Designing a minibinder against Cas2

The target is the CRISPR-associated protein Cas2 from Priestia megaterium, or possibly one domain of it. Cas2 proteins work with Cas1 to add fragments of foreign DNA to CRISPR arrays.

Target sequence: MGVYVVSYDLMNNETPKDYRRVIGAIKELGDAKEFQRSVWLLKTTKSTTEIRDYLKTYIDSDDSLFVGNVVSYASSNLPKDISDTMFSDWSKPVS

Starting binder, 94 residues: SEAELDKLTLEETMQRVFAFLDDAEDNPDDVDTLRNAIRKLEQAINVFKRKVKQASGSEKTLAEMYLGGVKADLKFVQSMLAAAKAKAAKKKHQ

Backbone model:
Amino acid sequence: MGVYVVSYDLMNNETPKDYRRVIGAIKELGDAKEFQRSVWLLKTTKSTTEIRDYLKTYIDSDDSLFVGNVVSYASSNLPKDISDTMFSDWSKPVS
Amino acid sequence: SEAELDKLTLEETMQRVFAFLDDAEDNPDDVDTLRNAIRKLEQAINVFKRKVKQASGSEKTLAEMYLGGVKADLKFVQSMLAAAKAKAAKKKHQ
Repeated sequence: MGVYVVSYDLMNNETPKDYRRVIGAIKELGDAKEFQRSVWLLKTTKSTTEIRDYLKTYIDSDDSLFVGNVVSYASSNLPKDISDTMFSDWSKPVS
Repeated sequence: SEAELDKLTLEETMQRVFAFLDDAEDNPDDVDTLRNAIRKLEQAINVFKRKVKQASGSEKTLAEMYLGGVKADLKFVQSMLAAAKAKAAKKKHQ
């Protein structure tokens, strides 16, 4: 189970319907929390490339999409429920 | 039709699904339109099930992910239909 940063930029200021669809697609892939505008943490069993290939169908060809597997993080002023929920199982190994 | 959707790529099939969702979201109180969108989404689900069976490797994984997404879309439109029916029934009793 990995934790990923997923970020998108919908270049042509799409409708609320377009945002709802890409957000819905992110949430379909696993446990997802938006922690900054258009920047999500996603906990999933899917690989980096699987996430990218799925999500790019939900955006236009001139939109941008970033998917990064988190190997280390540090934060300031993130909501507690995000850090407590998203990274609880991430710290391996399980003892 | 399912036959026409079967000929499309995974991505093209999803573009058709987005059009079905557009019809539903643009007509949230129209019971007949919502029923039609549900029928089309059910057809798309059957198509994606076949595409999963026919695919291998990464294409199969992607098809499985799309199938899951369309099943979620179906549930979304089904709850829209329930709301539209409730609104229509309430209007009839006023």

The site is almost entirely helical. One stretch of the target presents K17, R20, R21, G24, A25, E28 and L29, another presents E50, D53, Y54, T57 and Y58, and a loop adds K46. The binder meets this surface with helices 2 and 4.

All structures and binding effects here are computed estimates, and none has been tested in the laboratory. Each trial makes one or more swaps in the binder and is compared with the parent, the best design up to that point.

Trial 1. Binder D73, on helix 4, makes no lasting contact with the target. Does D73E undermine what the parent already does well? Result: No, it is predicted to build on it, and D73E is carried forward. E73 forms a salt bridge with target R20. Binder F76 also settles against R20, and binder F18 against target R21. Glutamate has the same charge as aspartate but is one carbon longer, which probably brings that charge within reach of the arginine.

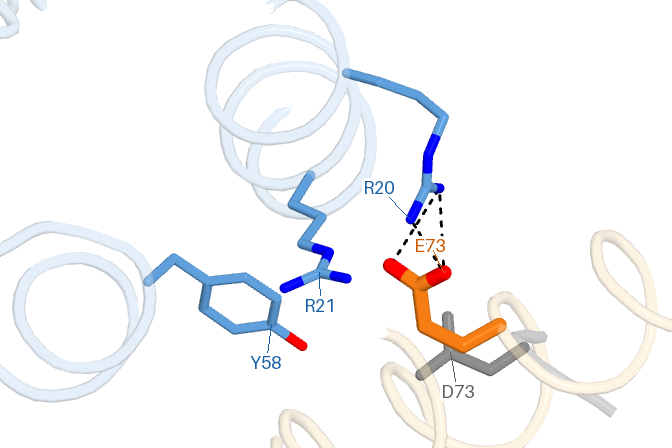
D73E near target R20, R21 and Y58, with the old side chain in gray, the new one in orange and the target's residues in blue. In every panel, a dashed line is a polar contact in that particular model; the text follows the consensus of the predictions, so the two can differ.

Trial 2. On helix 4, binder L62 rests against target D53 and Y54, while binder G69 only grazes target E28, Y54 and Y58. Does L62I+G69N push affinity up or down? Result: Up, by prediction, and both swaps join the parent. I62 merely brushes target E50 and D53, but N69 lies against target Y58 and hydrogen bonds to it. Binder T61 gains contact with target K46, and binder Y66 with Y58. A small polar side chain plausibly makes use of space that glycine leaves empty, though the swaps arrive together and neither can take the credit alone.

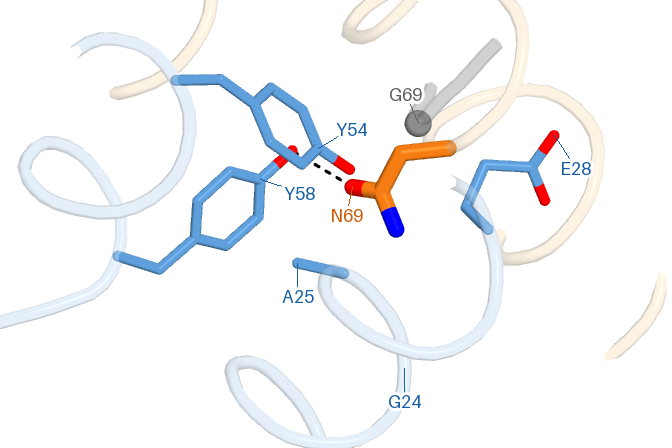
G69N with target G24, A25, E28, Y54 and Y58.

Trial 3. Binder N69 now touches target Y58 and shares a hydrogen bond with it. Is N69H a gain, a loss or neutral for binding? Result: A large predicted loss, so N69 stays. H69 keeps both interactions with Y58 and also meets target G24 and A25, while binder T61 loses touch with target E50. The ring may be too bulky for this spot, nudging helix 4 out of place. Touching more of the target does not necessarily mean fitting it better.

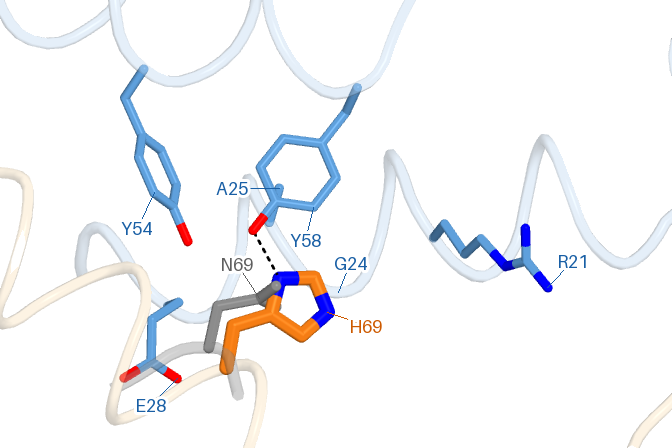
N69H with target R21, G24, A25, E28, Y54 and Y58.

Trial 4. Two residues of binder helix 4 engage target R20: E73 forms a salt bridge with it and F76 leans against it. Is E73S+F76Y an upgrade or a downgrade? Result: A steep predicted downgrade, and neither swap is kept. S73 has no persistent contact, Y76 hardly reaches R20, and binder L21 leaves target R21. New links from binder Q15, E25 and S58 to the target's T57 backbone, K17 and E50, respectively, do not compensate. A weaker hold on R20 is the likely cause, but we cannot divide the blame between the swaps.

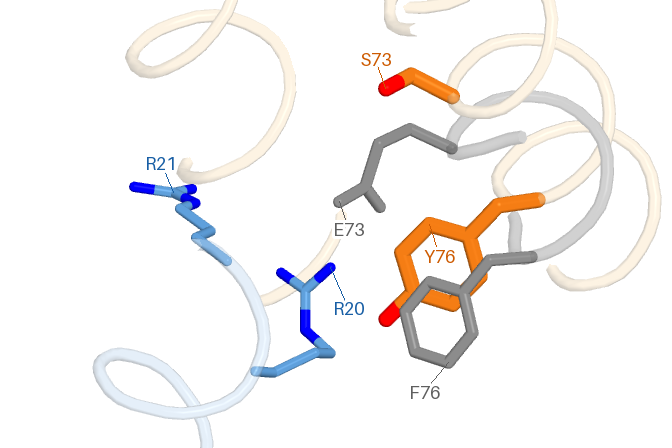
E73S+F76Y with target R20 and R21.

Trial 5. Binder M65, on helix 4, lies against target L29, K46, E50 and Y54. Does M65L undercut the parent's hold on the target? Result: No, the modeled binding improves, and M65L is carried forward. L65 retains L29, K46 and Y54 and trades E50 for E28. Binder S58 now touches E50 and hydrogen bonds to it. Leucine is hydrophobic like methionine but branched and less flexible, so it may sit more snugly among the target's leucine, its tyrosine ring and the carbon portions of the charged side chains.

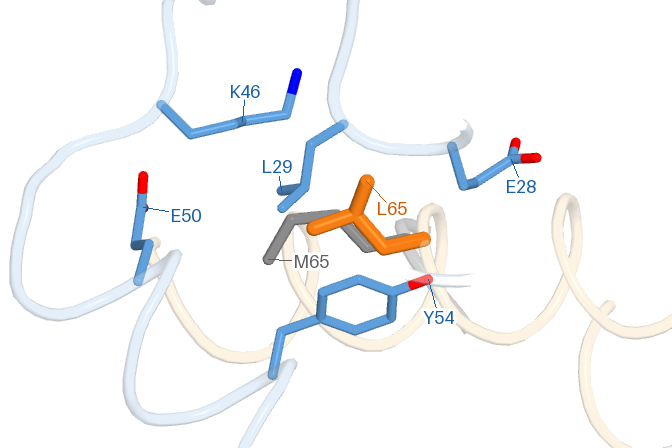
M65L with target E28, L29, K46, E50 and Y54.

Trial 6. Binder L65 nestles among target E28, L29, K46 and Y54. Which way would you expect L65Y to move affinity? Result: Sharply down in the prediction, and the parent keeps L65. The variant cannot be placed on the target reliably, so there are no new contacts to interpret. A space that accepts methionine and leucine is probably too tight for a rigid ring tipped with a hydroxyl.

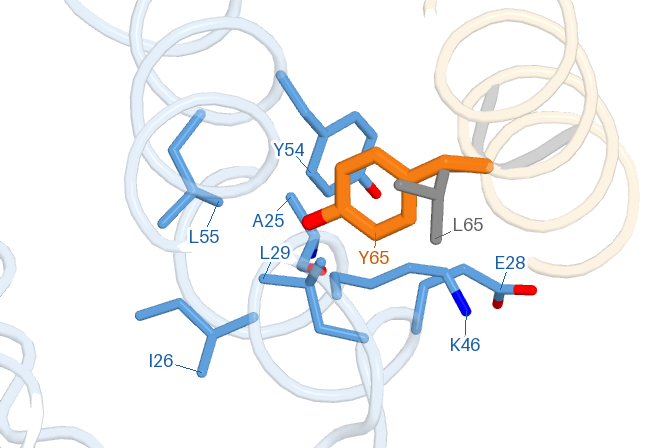
L65Y, laid onto the parent's pose, with target A25, I26, E28, L29, K46, Y54 and L55.

Trial 7. On helix 2, binder F18 covers target T57 and Y58. Would you label F18V a gain, a loss or neutral? Result: A heavy loss in predicted binding, and the swap is dropped. V18 gives up both partners and only skims target R21, while binder L21 loses its own contact with R21. Valine seems too short to span the distance that the phenyl ring bridges.

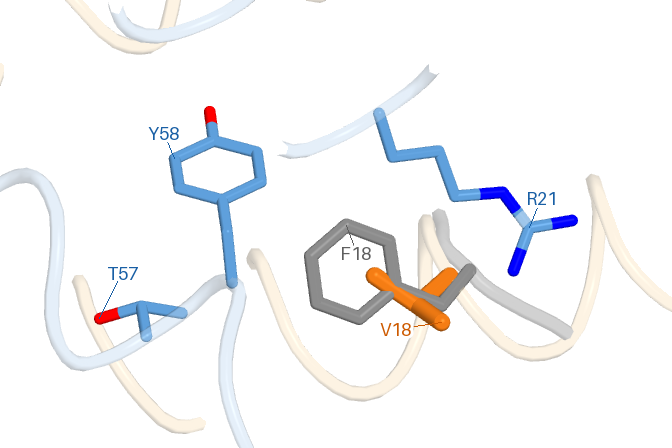
F18V with target R21, T57 and Y58.

Trial 8. Binder L21, on helix 2, rests against target R21. For binding, is L21Y a step up or a step down? Result: A long step down, as modeled, so L21 remains. Y21 still touches R21, but other contacts rearrange. Binder Q15, L65 and N69 gain hydrogen bonds, while binder L65, Y66 and F76 lose contact with target E28, Y58 and R20, respectively. Making room for the larger ring may shift the binder enough to disturb helix 4 as well.

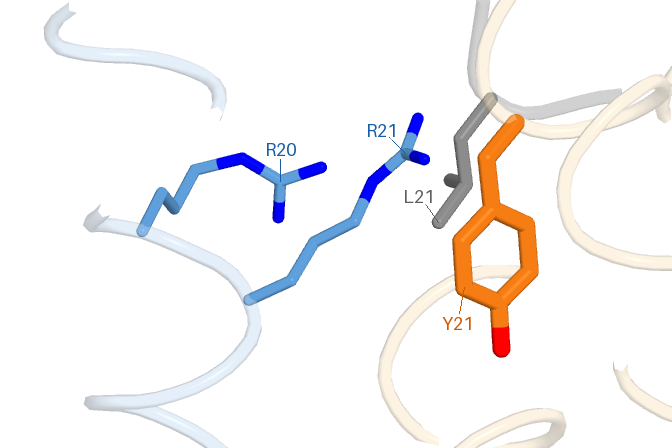
L21Y with target R20 and R21.

Trial 9. Binder E25, on helix 2, touches target K17 and forms salt bridges with target R20 and R21. Does E25Y undermine the parent's interface? Result: Yes, severely according to the prediction, and E25 is retained. Y25 finds no stable partner. Binder L21, L65 and F76 part from target R21, E28 and R20, respectively, although binder F18 gains a backbone hydrogen bond with R21. An uncharged ring is evidently a poor substitute for a carboxylate in this positive patch.

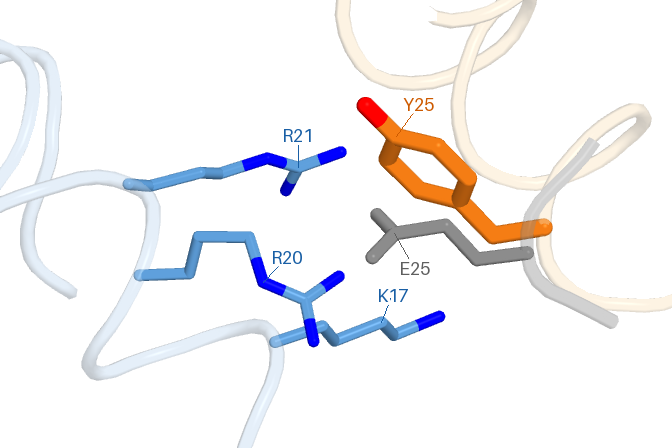
E25Y with target K17, R20 and R21.

Trial 10. Consider binder F18 again, with its ring against target T57 and Y58. Does F18L raise or lower affinity? Result: It lowers the predicted affinity, and the parent keeps F18. L18 holds on to Y58 but not T57, and binder L21 again loses target R21. The setback is smaller than with valine, which suggests that leucine's extra reach recovers part of what the broad ring provides.

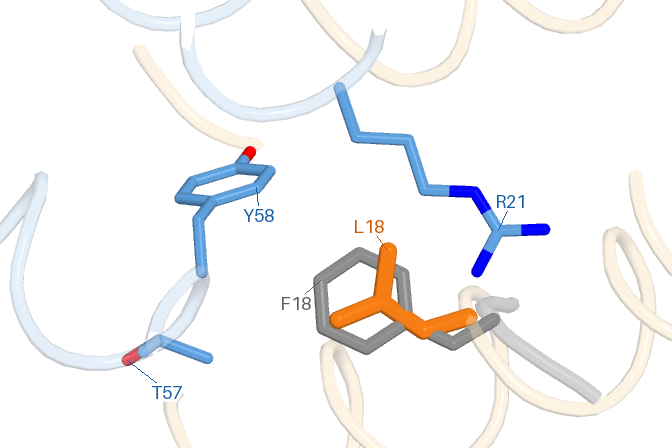
F18L with target R21, T57 and Y58.

Trial 11. Binder E11, on helix 2, makes only glancing contact with target T57, and binder F76, on helix 4, leans on target R20. How would you class E11Y+F76L: gain, loss or neutral? Result: A large computed loss, and both swaps are set aside. Y11 comes to rest against T57, but L76 scarcely meets R20. A flat ring can lie along an arginine in a way leucine cannot, which may matter here. Still, F76 has changed only alongside another swap, and Y11 could be responsible too.

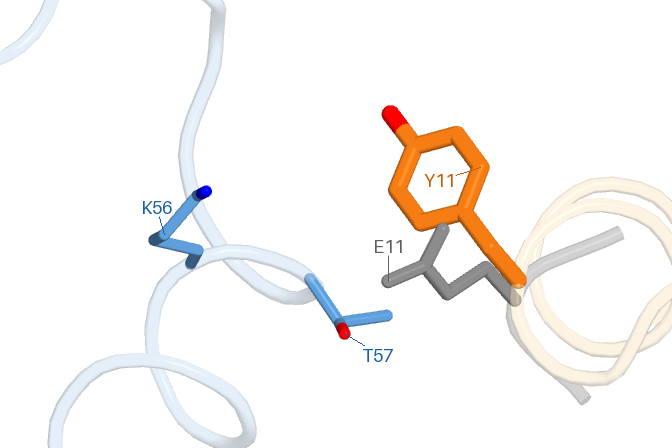
E11Y with target K56 and T57.

Trial 12. Binder S58, on helix 4, touches target E50 and hydrogen bonds to it. Is S58D an upgrade or a downgrade? Result: A predicted downgrade, so S58 stays. D58 puts a negative charge beside the negative E50. Serine's hydroxyl can donate a hydrogen bond to that carboxylate, whereas aspartate probably repels it.

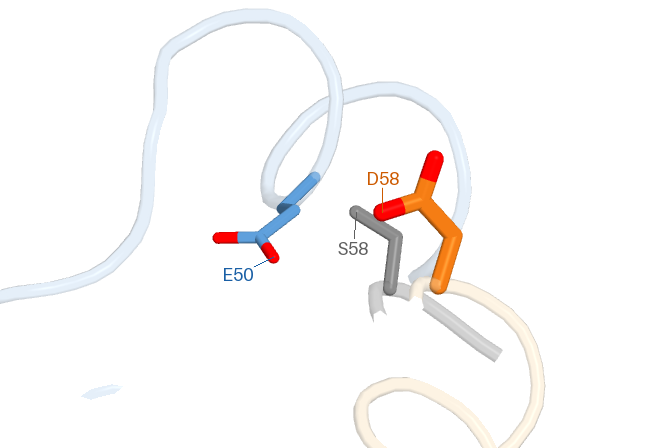
S58D with target E50.

Trial 13. Return to binder L21 and its contact with target R21. Does L21V weaken what the parent has established? Result: Yes, predicted binding falls a long way, and the swap is not kept. V21 only brushes target R20 and R21. Binder E25 loses its salt bridge with R21, and binder S58 lets go of target E50. Since both tyrosine and valine fare badly, this position appears to need leucine's size and shape, perhaps to steady R21 for its other partners.

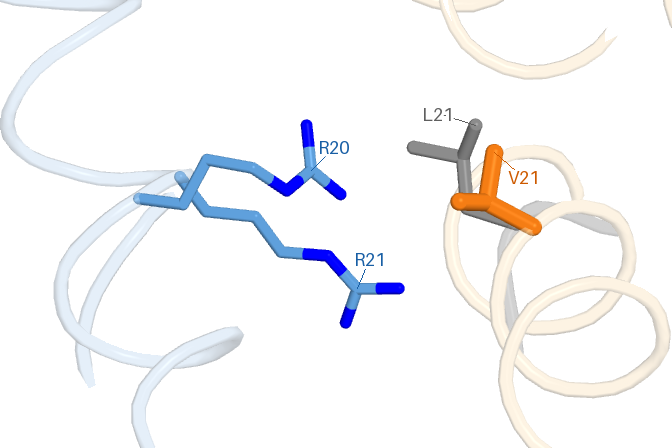
L21V with target R20 and R21.

Trial 14. Binder E25 lies against target K17 and pairs with the charges of target R20 and R21. What is your guess for E25D: affinity up or down? Result: Down, as computed, and E25 remains. D25 keeps the same partners and both salt bridges, so the contacts alone do not explain the drop. The shorter side chain may reach them with poorer geometry, and aspartate is generally less suited to helices. It does less harm than tyrosine, consistent with charge mattering most here.

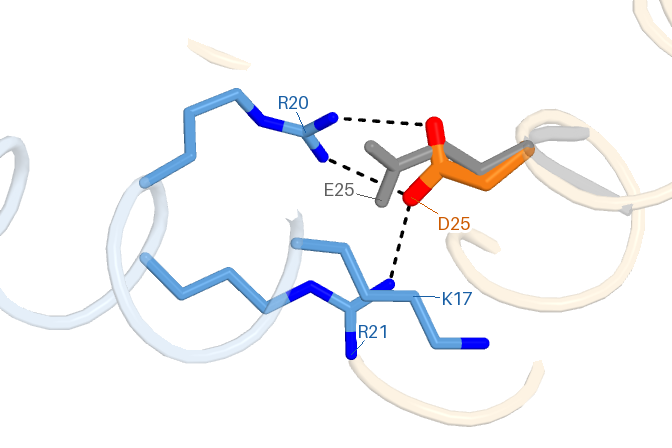
E25D with target K17, R20 and R21.

Trial 15. On helix 2, binder F18 meets target T57 and Y58, while binder E25 engages target K17, R20 and R21. Is F18A+E25F a gain, a loss or neutral? Result: A major predicted loss, and neither swap goes forward. No trustworthy bound arrangement emerges. The pair removes both the ring at 18 and the charge at 25. Earlier single swaps suggest that either change could hurt, but this trial cannot separate them.

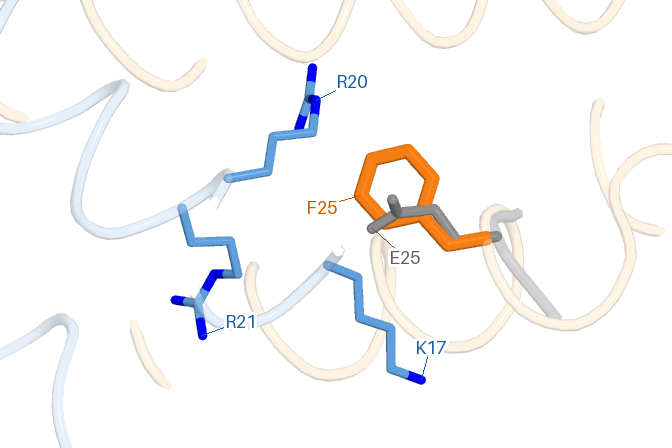
E25F with target K17, R20 and R21.

Trial 16. In the parent, binder L65 touches target E28, L29, K46 and Y54. Does L65A make for an upgrade or a downgrade? Result: A downgrade in modeled binding, so L65 is retained. A65 reaches only Y54, though binder N69 picks up contact with E28. Alanine probably underfills the space, a milder fault than the apparent crowding by tyrosine.

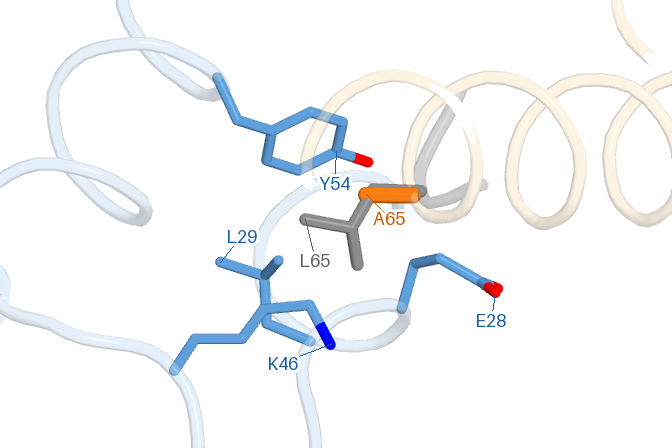
L65A with target E28, L29, K46 and Y54.

The best design overall comes from trial 5 and carries L62I+M65L+G69N+D73E. It is predicted to bind far better than the starting design, and its interface is modeled with confidence.

Final sequence: SEAELDKLTLEETMQRVFAFLDDAEDNPDDVDTLRNAIRKLEQAINVFKRKVKQASGSEKTIAELYLGNVKAELKFVQSMLAAAKAKAAKKKHQ

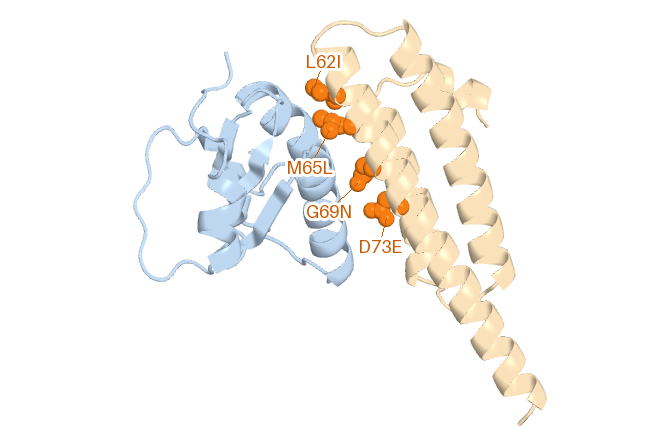
The whole final complex, with the target in pale blue, the binder in pale orange and the side chains that differ from the start as orange spheres.

What does this target want from a binder? At the basic patch of target K17, R20 and R21, the predictions favor acidic side chains, with glutamate preferred to aspartate at binder positions 25 and 73. Binder D22 and D26 add salt bridges, though neither is varied here. Leucine at binder position 21 suits target R21, and binder F76 lies against R20, although its separate contribution is uncertain.

Around target Y54, T57 and Y58, the predictions favor a broad hydrophobic ring at binder position 18, accompanied by the unchanged M14 and Y66, and asparagine over histidine at 69 for hydrogen bonding to Y58. Binder position 65 does best with a medium-sized hydrophobic side chain, leucine, set among target E28, L29, K46 and Y54. Beside target E50, the small neutral hydrogen bond donor S58 is favored, with binder T61 also in contact.

The modeled results argue against shrinking binder positions 18, 21 or 65, placing bulky rings at 21, 25, 65 or 69, stripping away the contacts with the target's arginines, or bringing a negative charge next to target E50.